The target was a DUF4242 domain-containing protein from Polyangiales, possibly a single domain of it, with the sequence: MARIVVDQHFQRPLTEDDYTRTARRLDVRLDEHGAAWRRSYLSQDRFRMTCEFEARDVDAVRDAYLEADVPFDAIWGADVSAVEDYPELLEKLNEVEGELEEASAPRRTRRRSRSHQEARH

The starting binder was a nanobody of 118 residues, numbered sequentially rather than by an antibody scheme: EVQLVESGGGLVQPGGSLRLSCTASGMIFRFNAMGWYRQAPGNQRELAATIGPFGFTKYADSVKGRFTISRDKNTVYLQMNSLKPEDTAVYYCHLKLYGRGGDDPDYWGQGTQVTVSS

In silico complex, binder last:
Amino acid sequence: MARIVVDQHFQRPLTEDDYTRTARRLDVRLDEHGAAWRRSYLSQDRFRMTCEFEARDVDAVRDAYLEADVPFDAIWGADVSAVEDYPELLEKLNEVEGELEEASAPRRTRRRSRSHQEARH
Amino acid sequence: EVQLVESGGGLVQPGGSLRLSCTASGMIFRFNAMGWYRQAPGNQRELAATIGPFGFTKYADSVKGRFTISRDKNTVYLQMNSLKPEDTAVYYCHLKLYGRGGDDPDYWGQGTQVTVSS
């Protein structure tokens, strides 16, 4: 399996309705080609999106996009480097995120509420 | 089978706060919206707030600025501040799935009572 990245842009800021219609259409074709969605990054101005998939190859994802009539700027295979590959760095990241969550919580009654553990990704 | 488990309702004085939560379990598609509808006696069920993909939110005008919806994975929260007697209702967790064949099923919680009274 390979990590496949798709870059795309929009002529106007993406809306929830536009995204939902397009994503539903695309998801059917991705499943038919054995491609699994991993994550998407939508720019905060909503003009650009990058999506990550696990798939056999670039062609599986490209064919899904073409069959769904979903425009894209580029599709490419990626080698991945991530904090999860480095246990000591992952530990440091989890500590920093815990401190940021605690600092933003009300101080009056502080609980160990780490129910939103981020390491699941 | 999709199930929704709600909590957080209760009795509170005007100006008070409550936090509702709802966790969805079962088959959850990434293409969904979660939220809260409310129904006062004698009224139709009406939208309070929803949150969809990428955190797109929608609020009823009557709650804007006082209610905040948020989401962590399959759990949705409604922070209800500056509560008024007019907010008294049964609050229902709602999940809409955007089905692949255009079938958009809705799922509802059992409801939790919120009462704002002196």
């Amino acid at each position: 399996m390979a990590r496949i990245v798709v870059d795309q842009h929009f002529q106007r800021p993406l809306t929830e309705d536009d995204y939902t219609r397009t994503a539903r259409r695309l998801d059917v074709r991705l499943d038919e080609h054995g491609a699994a969605w991993r994550r998407s990054y939508l720019s905060q101005d909503r003009f650009r999106m990058t999506c990550e998939f696990e798939a056999r190859d670039v062609d599986a994802v490209r064919d899904a996009y073409l069959e769904a009539d979903v425009p894209f700027d580029a599709i490419w295979g990626a080698d991945v480097s991530a904090v999860e590959d480095y246990p000591e760095l992952l530990e440091k990241l989890n500590e920093v995120e815990g401190e940021l969550e605690e600092a933003s919580a009300p101080r009056r009654t502080r609980r160990r509420s780490r129910s939103h553990q981020e390491a699941r990704h | 089978e999709v199930q929704l488990v709600e909590s957080g309702g209760g009795l509170v004085q005007p100006g008070g706060s409550l936090r509702l939560s709802c966790t969805a379990s079962g088959m959850i598609f990434r293409f969904n919206a979660m939220g809260w509808y409310r129904q006062a006696p004698g009224n139709q069920r009406e939208l309070a707030a929803t949150i969809g993909p990428f955190g797109f939110t929608k609020y009823a005008d009557s709650v804007k600025g006082r209610f905040t919806i948020s989401r962590d994975k399959n759990t949705v929260y409604l922070q209800m501040n500056s509560l008024k007697p007019e907010d008294t209702a049964v609050y229902y967790c709602h999940l809409k799935l955007y089905g692949r064949g255009g079938d958009d099923p809705d799922y509802w919680g059992q409801g939790t009572q919120v009462t704002v009274s002196s």

The site comprised helical residues from E16 to D31, strand residues including W37, S40, L42 and M49, and the loop residues L14, T15 and R46. The binder's CDR1 met Y19 and W37 through R30, and A23 and D27 through F31. In CDR2, P53 lay against E16 and Y19, F54 against Y19, S40, L42 and M49, and F56 against L14, T15, E16 and R46. CDR3 followed the helix from T20 to D31, forming salt bridges through R100 and D104.

All structures and changes in binding were computed, and none was measured in the laboratory. Each candidate was made from, and compared with, the best design up to that point, here called the template.

The first candidate replaced A with R at position 33, in CDR1, and was predicted to bind better. Alanine had only grazed the target's E16, whereas arginine formed a salt bridge with it. The added reach and positive charge probably explained the gain, and this candidate became the template.

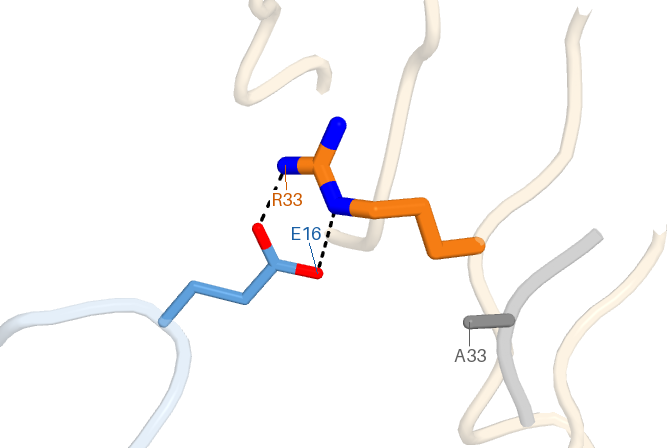
A to R at position 33 beside the target's E16, with the old side chain in gray, the new one in orange and target residues in blue. The close-ups each come from a single predicted structure, whose polar contacts are dashed; the discussion ignores those that don't recur across predictions.

With Y to Q at position 98, in CDR3, the modelled binder looked neither better nor worse. Tyrosine had rested against the target's T20 and R24; glutamine only brushed these and E16, and the binder's R100 lost contact with V28. The ring appeared dispensable, but the template was unchanged.

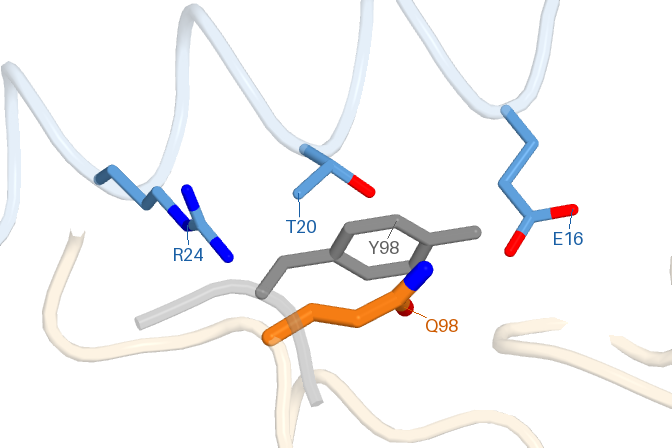
Y to Q at position 98, with the target's E16, T20 and R24.

The effect of K to L at position 96, also in CDR3, was to leave predicted engagement comparable. Neither residue made lasting contact with the target, which may be why removing the charge mattered little. The binder's F31 lost a contact with R24, and the replacement was not kept.

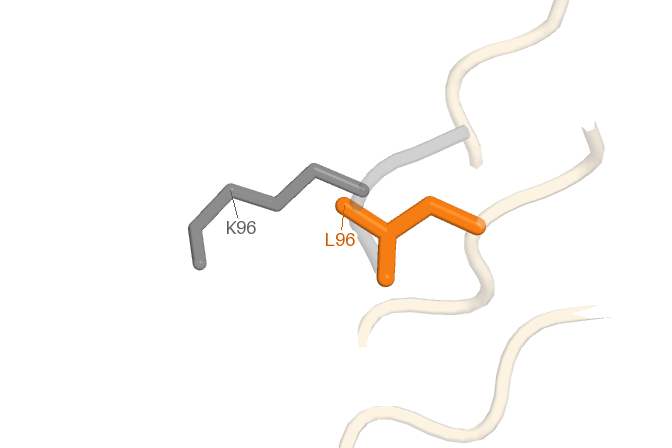
K to L at position 96, with no target residue near enough to be drawn.

According to the prediction, D to Y at position 104 made the binder no better or worse at holding the target. The aspartate's salt bridge with the target's R24 disappeared, and tyrosine found no steady partner. The bridge therefore seemed to contribute little, although aspartate stayed in the template.

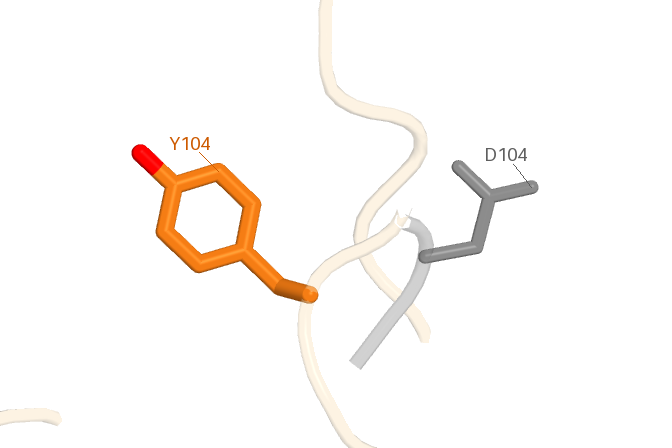
D to Y at position 104, with the old binder laid onto the new pose and no target residue near enough to be drawn.

For Y to K at position 98, the computed result was parity with the template. Lysine lay along the target's T20 and R24 as tyrosine had, presumably using its aliphatic stem, while the binder's R100 lost its salt bridge with D27 and its contact with V28. Position 98 again seemed tolerant, and tyrosine was retained.

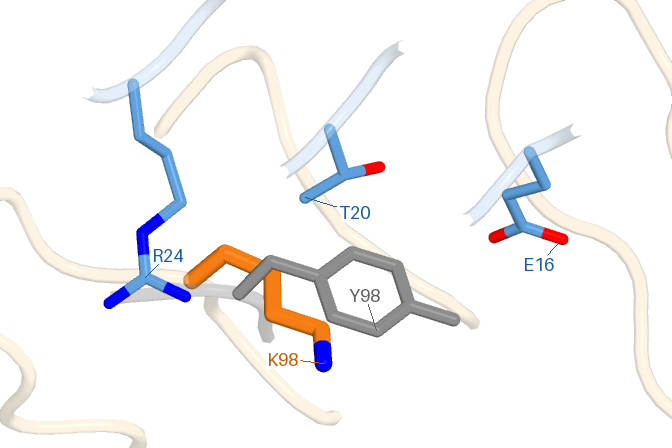
Y to K at position 98, with the target's E16, T20 and R24.

Introduced together, F to E at position 54 and Y to N at position 98 severely compromised the predicted affinity. The binder could no longer be placed reliably, so no new contacts could be read. A carboxylate would be ill suited to the largely nonpolar patch formed by the target's Y19, L42 and M49, but neither replacement was tested alone, and both were discarded.

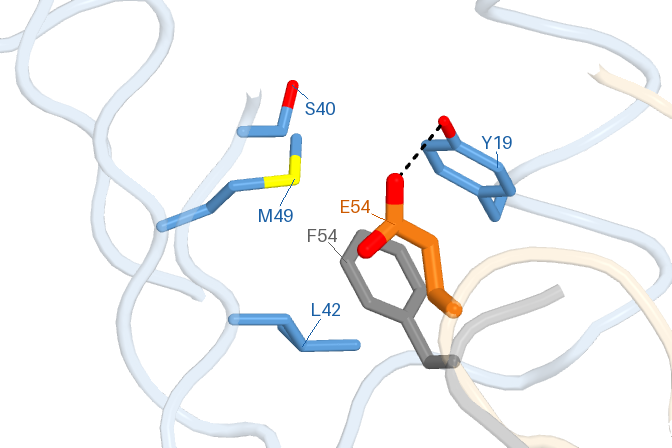
F to E at position 54, with the target's Y19, S40, L42 and M49.

With F to M at position 31 and F to L at position 56 in place, the binder was expected to bind far worse. Methionine kept the target's Y19 and A23 but lost R24 and D27. Leucine only skimmed E16 and R46, giving up the ring's contacts with T15 and L42. The binder moved on the site and its Y98 left R24. The pair was rejected, and this comparison could not divide the loss between them.

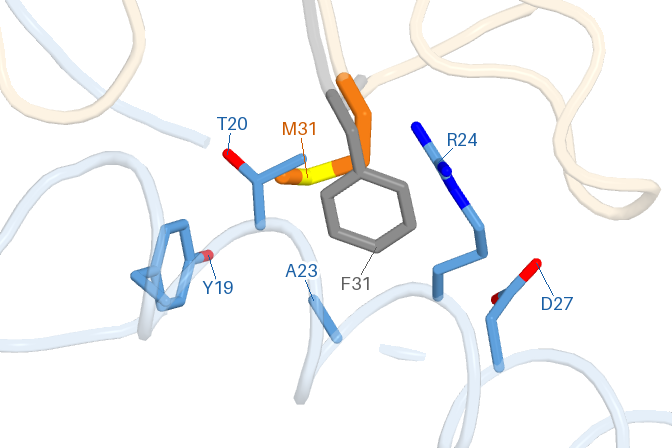
F to M at position 31, with the target's Y19, T20, A23, R24 and D27.

The candidate combining F to S at position 29 with G to Y at position 101 looked like a better binder in the model. Position 29, in CDR1, had no persistent target contact with either residue. In CDR3, tyrosine reached the target's V28, which glycine had not. Covering that nonpolar side chain was one possible benefit, but the gain belonged to the pair, and both entered the template.

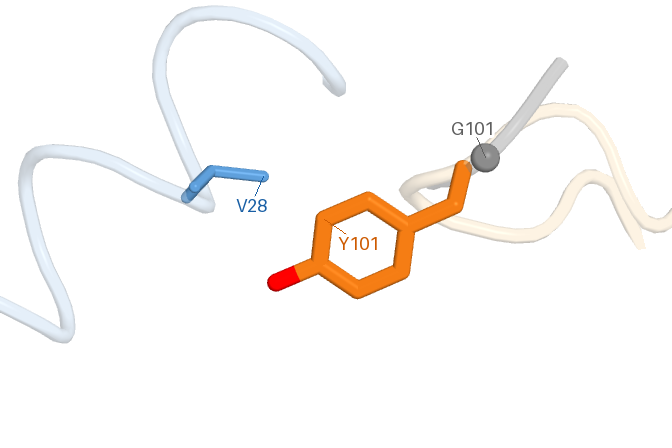
G to Y at position 101, with the target's V28.

The joint effect of F to Y at position 54 and D to Y at position 104 was greatly reduced predicted engagement. No trustworthy arrangement of the complex emerged, and neither was kept. Because the replacement at 104 had been neutral on the earlier template, suspicion fell on position 54, where an added hydroxyl might not fit among the target's Y19, S40, L42 and M49.

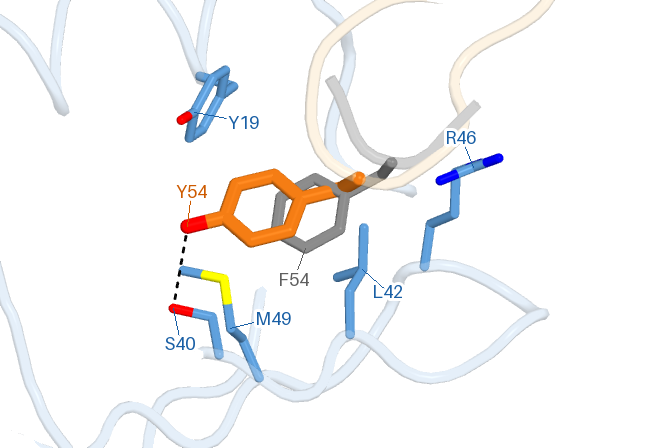
F to Y at position 54, with the target's Y19, S40, L42, R46 and M49.

By prediction, F to I at position 54 made the binder worse at holding the target. Isoleucine kept the target's Y19 and L42 but missed S40 and M49. The binder settled differently, gaining hydrogen bonds from R30 to Y19 and from Y98 to E16, and a contact between F56 and L14. These did not compensate, suggesting that the patch needed the ring's size and shape as well as its hydrophobicity. Phenylalanine was retained.

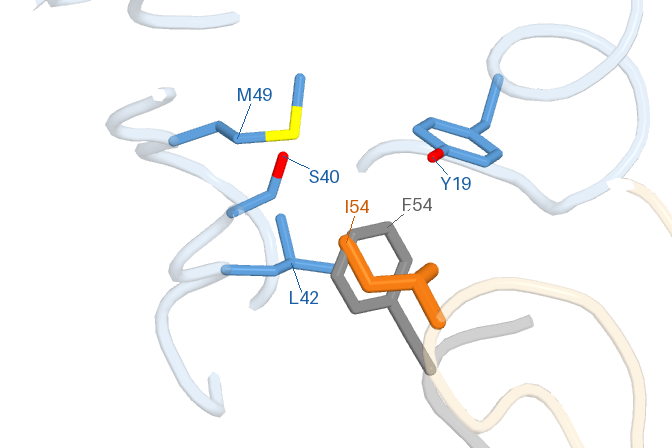
F to I at position 54, with the target's Y19, S40, L42 and M49.

For G to Q at position 52, in CDR2, the result was a large loss of predicted binding. Glycine had been at the limit of contact with the target's E16, whereas glutamine pressed against it and hydrogen-bonded to both E16 and T20. The binder's F54 gained a backbone hydrogen bond to R46 and F56 reached L14, although P53 lost E16. The contacts did not explain so large a loss; a side chain here may have crowded the loop. Glycine stayed.

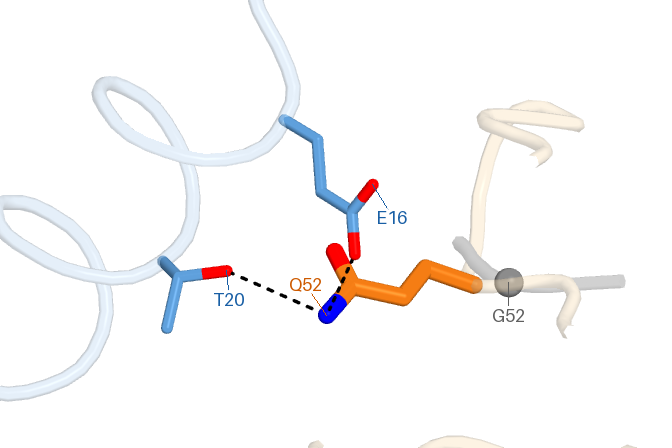
G to Q at position 52, with the target's E16 and T20.

Introduced alone, F to L at position 56 gave a much poorer predicted affinity. Leucine touched the target's E16 and R46 and made a backbone hydrogen bond to E16, but lost T15 and L42. As the binder slid, its R33 exchanged E16 for D17, Y98 bonded to D17, F31 moved from Y19 to T20, and G99 lost its hydrogen bond to R24. The ring thus appeared to hold the interface in register and was kept. Its removal could have sufficed for the earlier loss alongside M31.

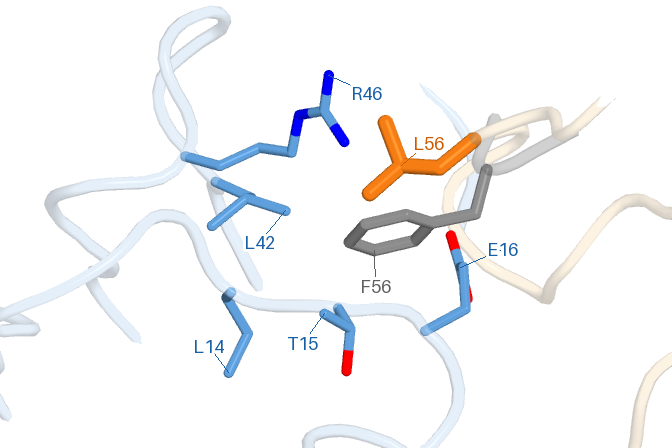
F to L at position 56, with the target's L14, T15, E16, L42 and R46.

With G to D at position 99, in CDR3, the binder was expected to bind about the same. The hydrogen bond to the target's R24 survived, as a backbone interaction could, but the new carboxylate added no salt bridge. The binder's R100 also ceased to lie against D31. The template was unchanged.

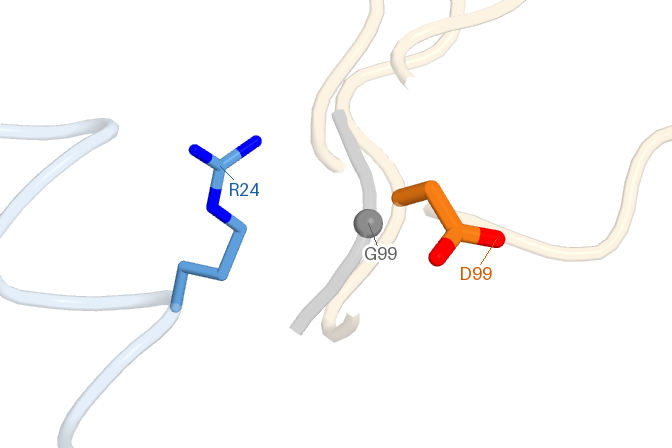
G to D at position 99, with the target's R24.

The reversion of Y to G at position 101 looked, in the model, no better or worse than the template. Contact with the target's V28 vanished at no clear cost, so it was unlikely to explain the earlier paired gain by itself. Serine 29 may have contributed, though no contact showed how. Tyrosine remained in place.

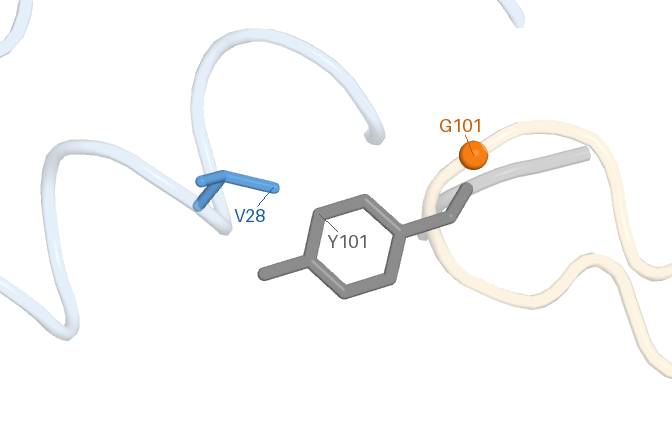
Y to G at position 101, with the target's V28.

The effect of F to L at position 31 was improved predicted engagement. Phenylalanine had spanned the target's Y19, A23, R24 and D27, while leucine kept only Y19, and the binder's Y98 lost R24. The contacts did not account for the gain, although a smaller side chain may have sat more easily against the helix. Leucine was carried forward.

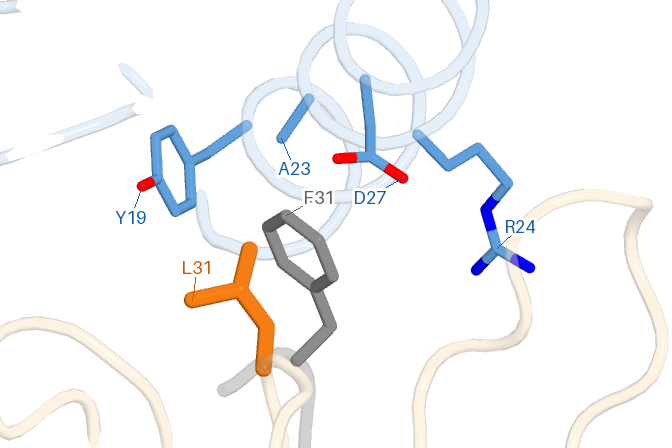
F to L at position 31, with the target's Y19, A23, R24 and D27.

According to the prediction, F to S at position 56 made the binder far worse at holding the target. Serine hydrogen-bonded to the target's E16 but did not replace the ring's packing against T15, E16, L42 and R46, and the binder adopted a different pose. As with leucine, too little surface probably remained to secure this edge, and the template kept phenylalanine.

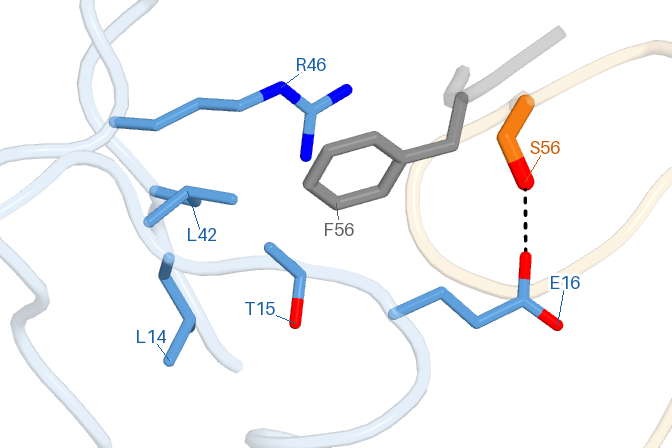
F to S at position 56, with the target's L14, T15, E16, L42 and R46.

For L to I at position 31 together with Y to M at position 101, the computed result was a loss of binding. Isoleucine gave up the target's Y19, and methionine scarcely reached V28. The binder shifted: Y98 gained A23, but G99 lost its bond to R24 and R100 its packing against V28 and D31. Since position 101 had tolerated glycine, isoleucine's branching near the backbone was the likelier cause, though it was not isolated. Neither was kept.

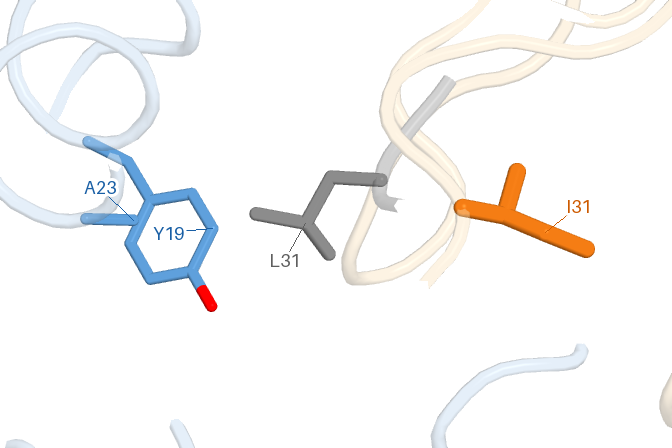
L to I at position 31, with the target's Y19 and A23.

Introduced into CDR2, G to N at position 55 improved the predicted affinity. Neither residue contacted the target consistently, so the contacts offered no explanation. Asparagine can adopt some turn conformations favored by glycine and might have steadied the loop between F54 and F56. It joined the template.

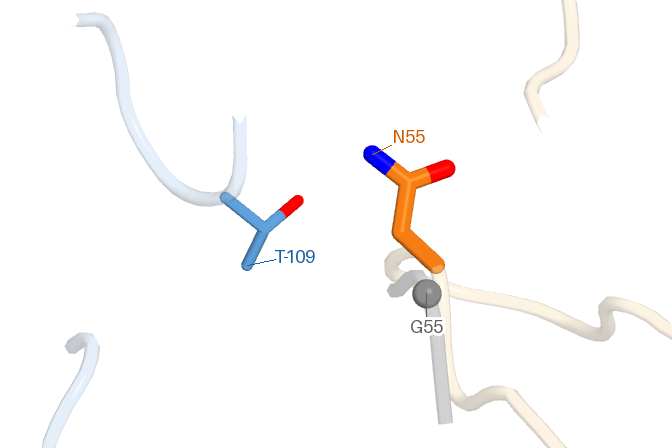
G to N at position 55, with the target's T109.

With F to I at position 54 made on this template, the binder was expected to bind far worse. Isoleucine again retained the target's Y19 and L42 while losing S40 and M49. The recurrence supported the inference that this patch needed the full ring, and the replacement was rejected.

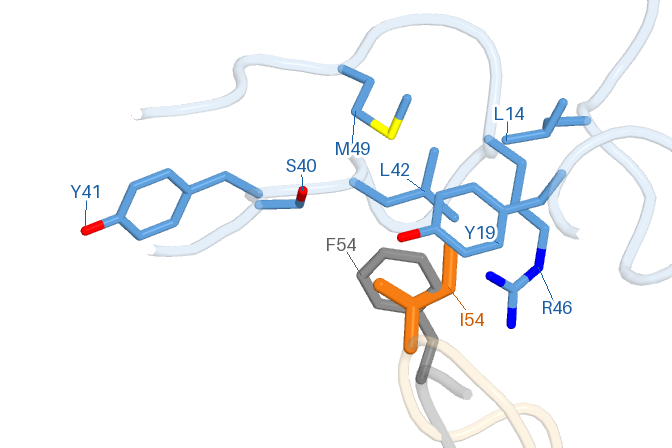
F to I at position 54, with the target's L14, Y19, S40, Y41, L42, R46 and M49.

The best design overall carried S29, L31, R33, N55 and Y101. It was predicted, with a confidently modelled interface, to bind far better than the starting nanobody. Its sequence was: EVQLVESGGGLVQPGGSLRLSCTASGMISRLNRMGWYRQAPGNQRELAATIGPFNFTKYADSVKGRFTISRDKNTVYLQMNSLKPEDTAVYYCHLKLYGRYGDDPDYWGQGTQVTVSS

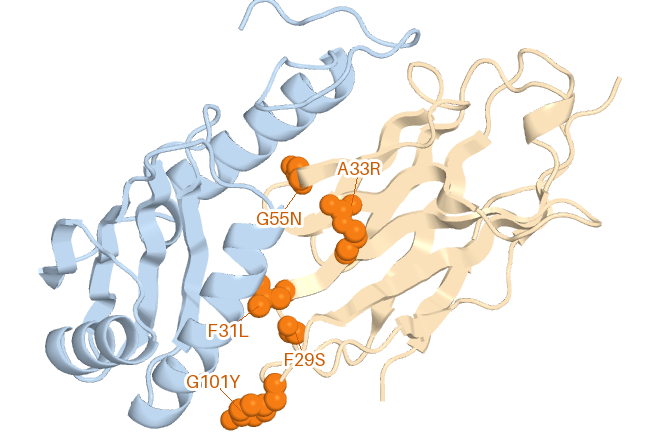
The whole final complex, with the target in pale blue, the binder in pale orange and the side chains that differ from the start as orange spheres.

The predictions favored, above all, phenylalanine at binder positions 54 and 56, the first against the target's Y19, S40, L42 and M49 and the second against T15, E16, L42 and R46. They also favored arginine at 33 to pair with E16, leucine at 31 against Y19, A23 and R24, and glycine at 52. Asparagine at 55 and the pairing of S29 with Y101 helped for less evident reasons. The binder's R30, P53 and R100 also lined the final interface, with R100 bridging to the target's D27 and D31, but they were never varied. Positions 96, 98, 99, 101 and 104 tolerated the single replacements tried.

The predictions argued against smaller or more polar side chains at 54 and 56, glutamine at 52 and, less certainly, isoleucine at 31. New hydrogen bonds did not make up for disturbing CDR2, and this target appeared to reward a binder that kept both of that loop's rings seated.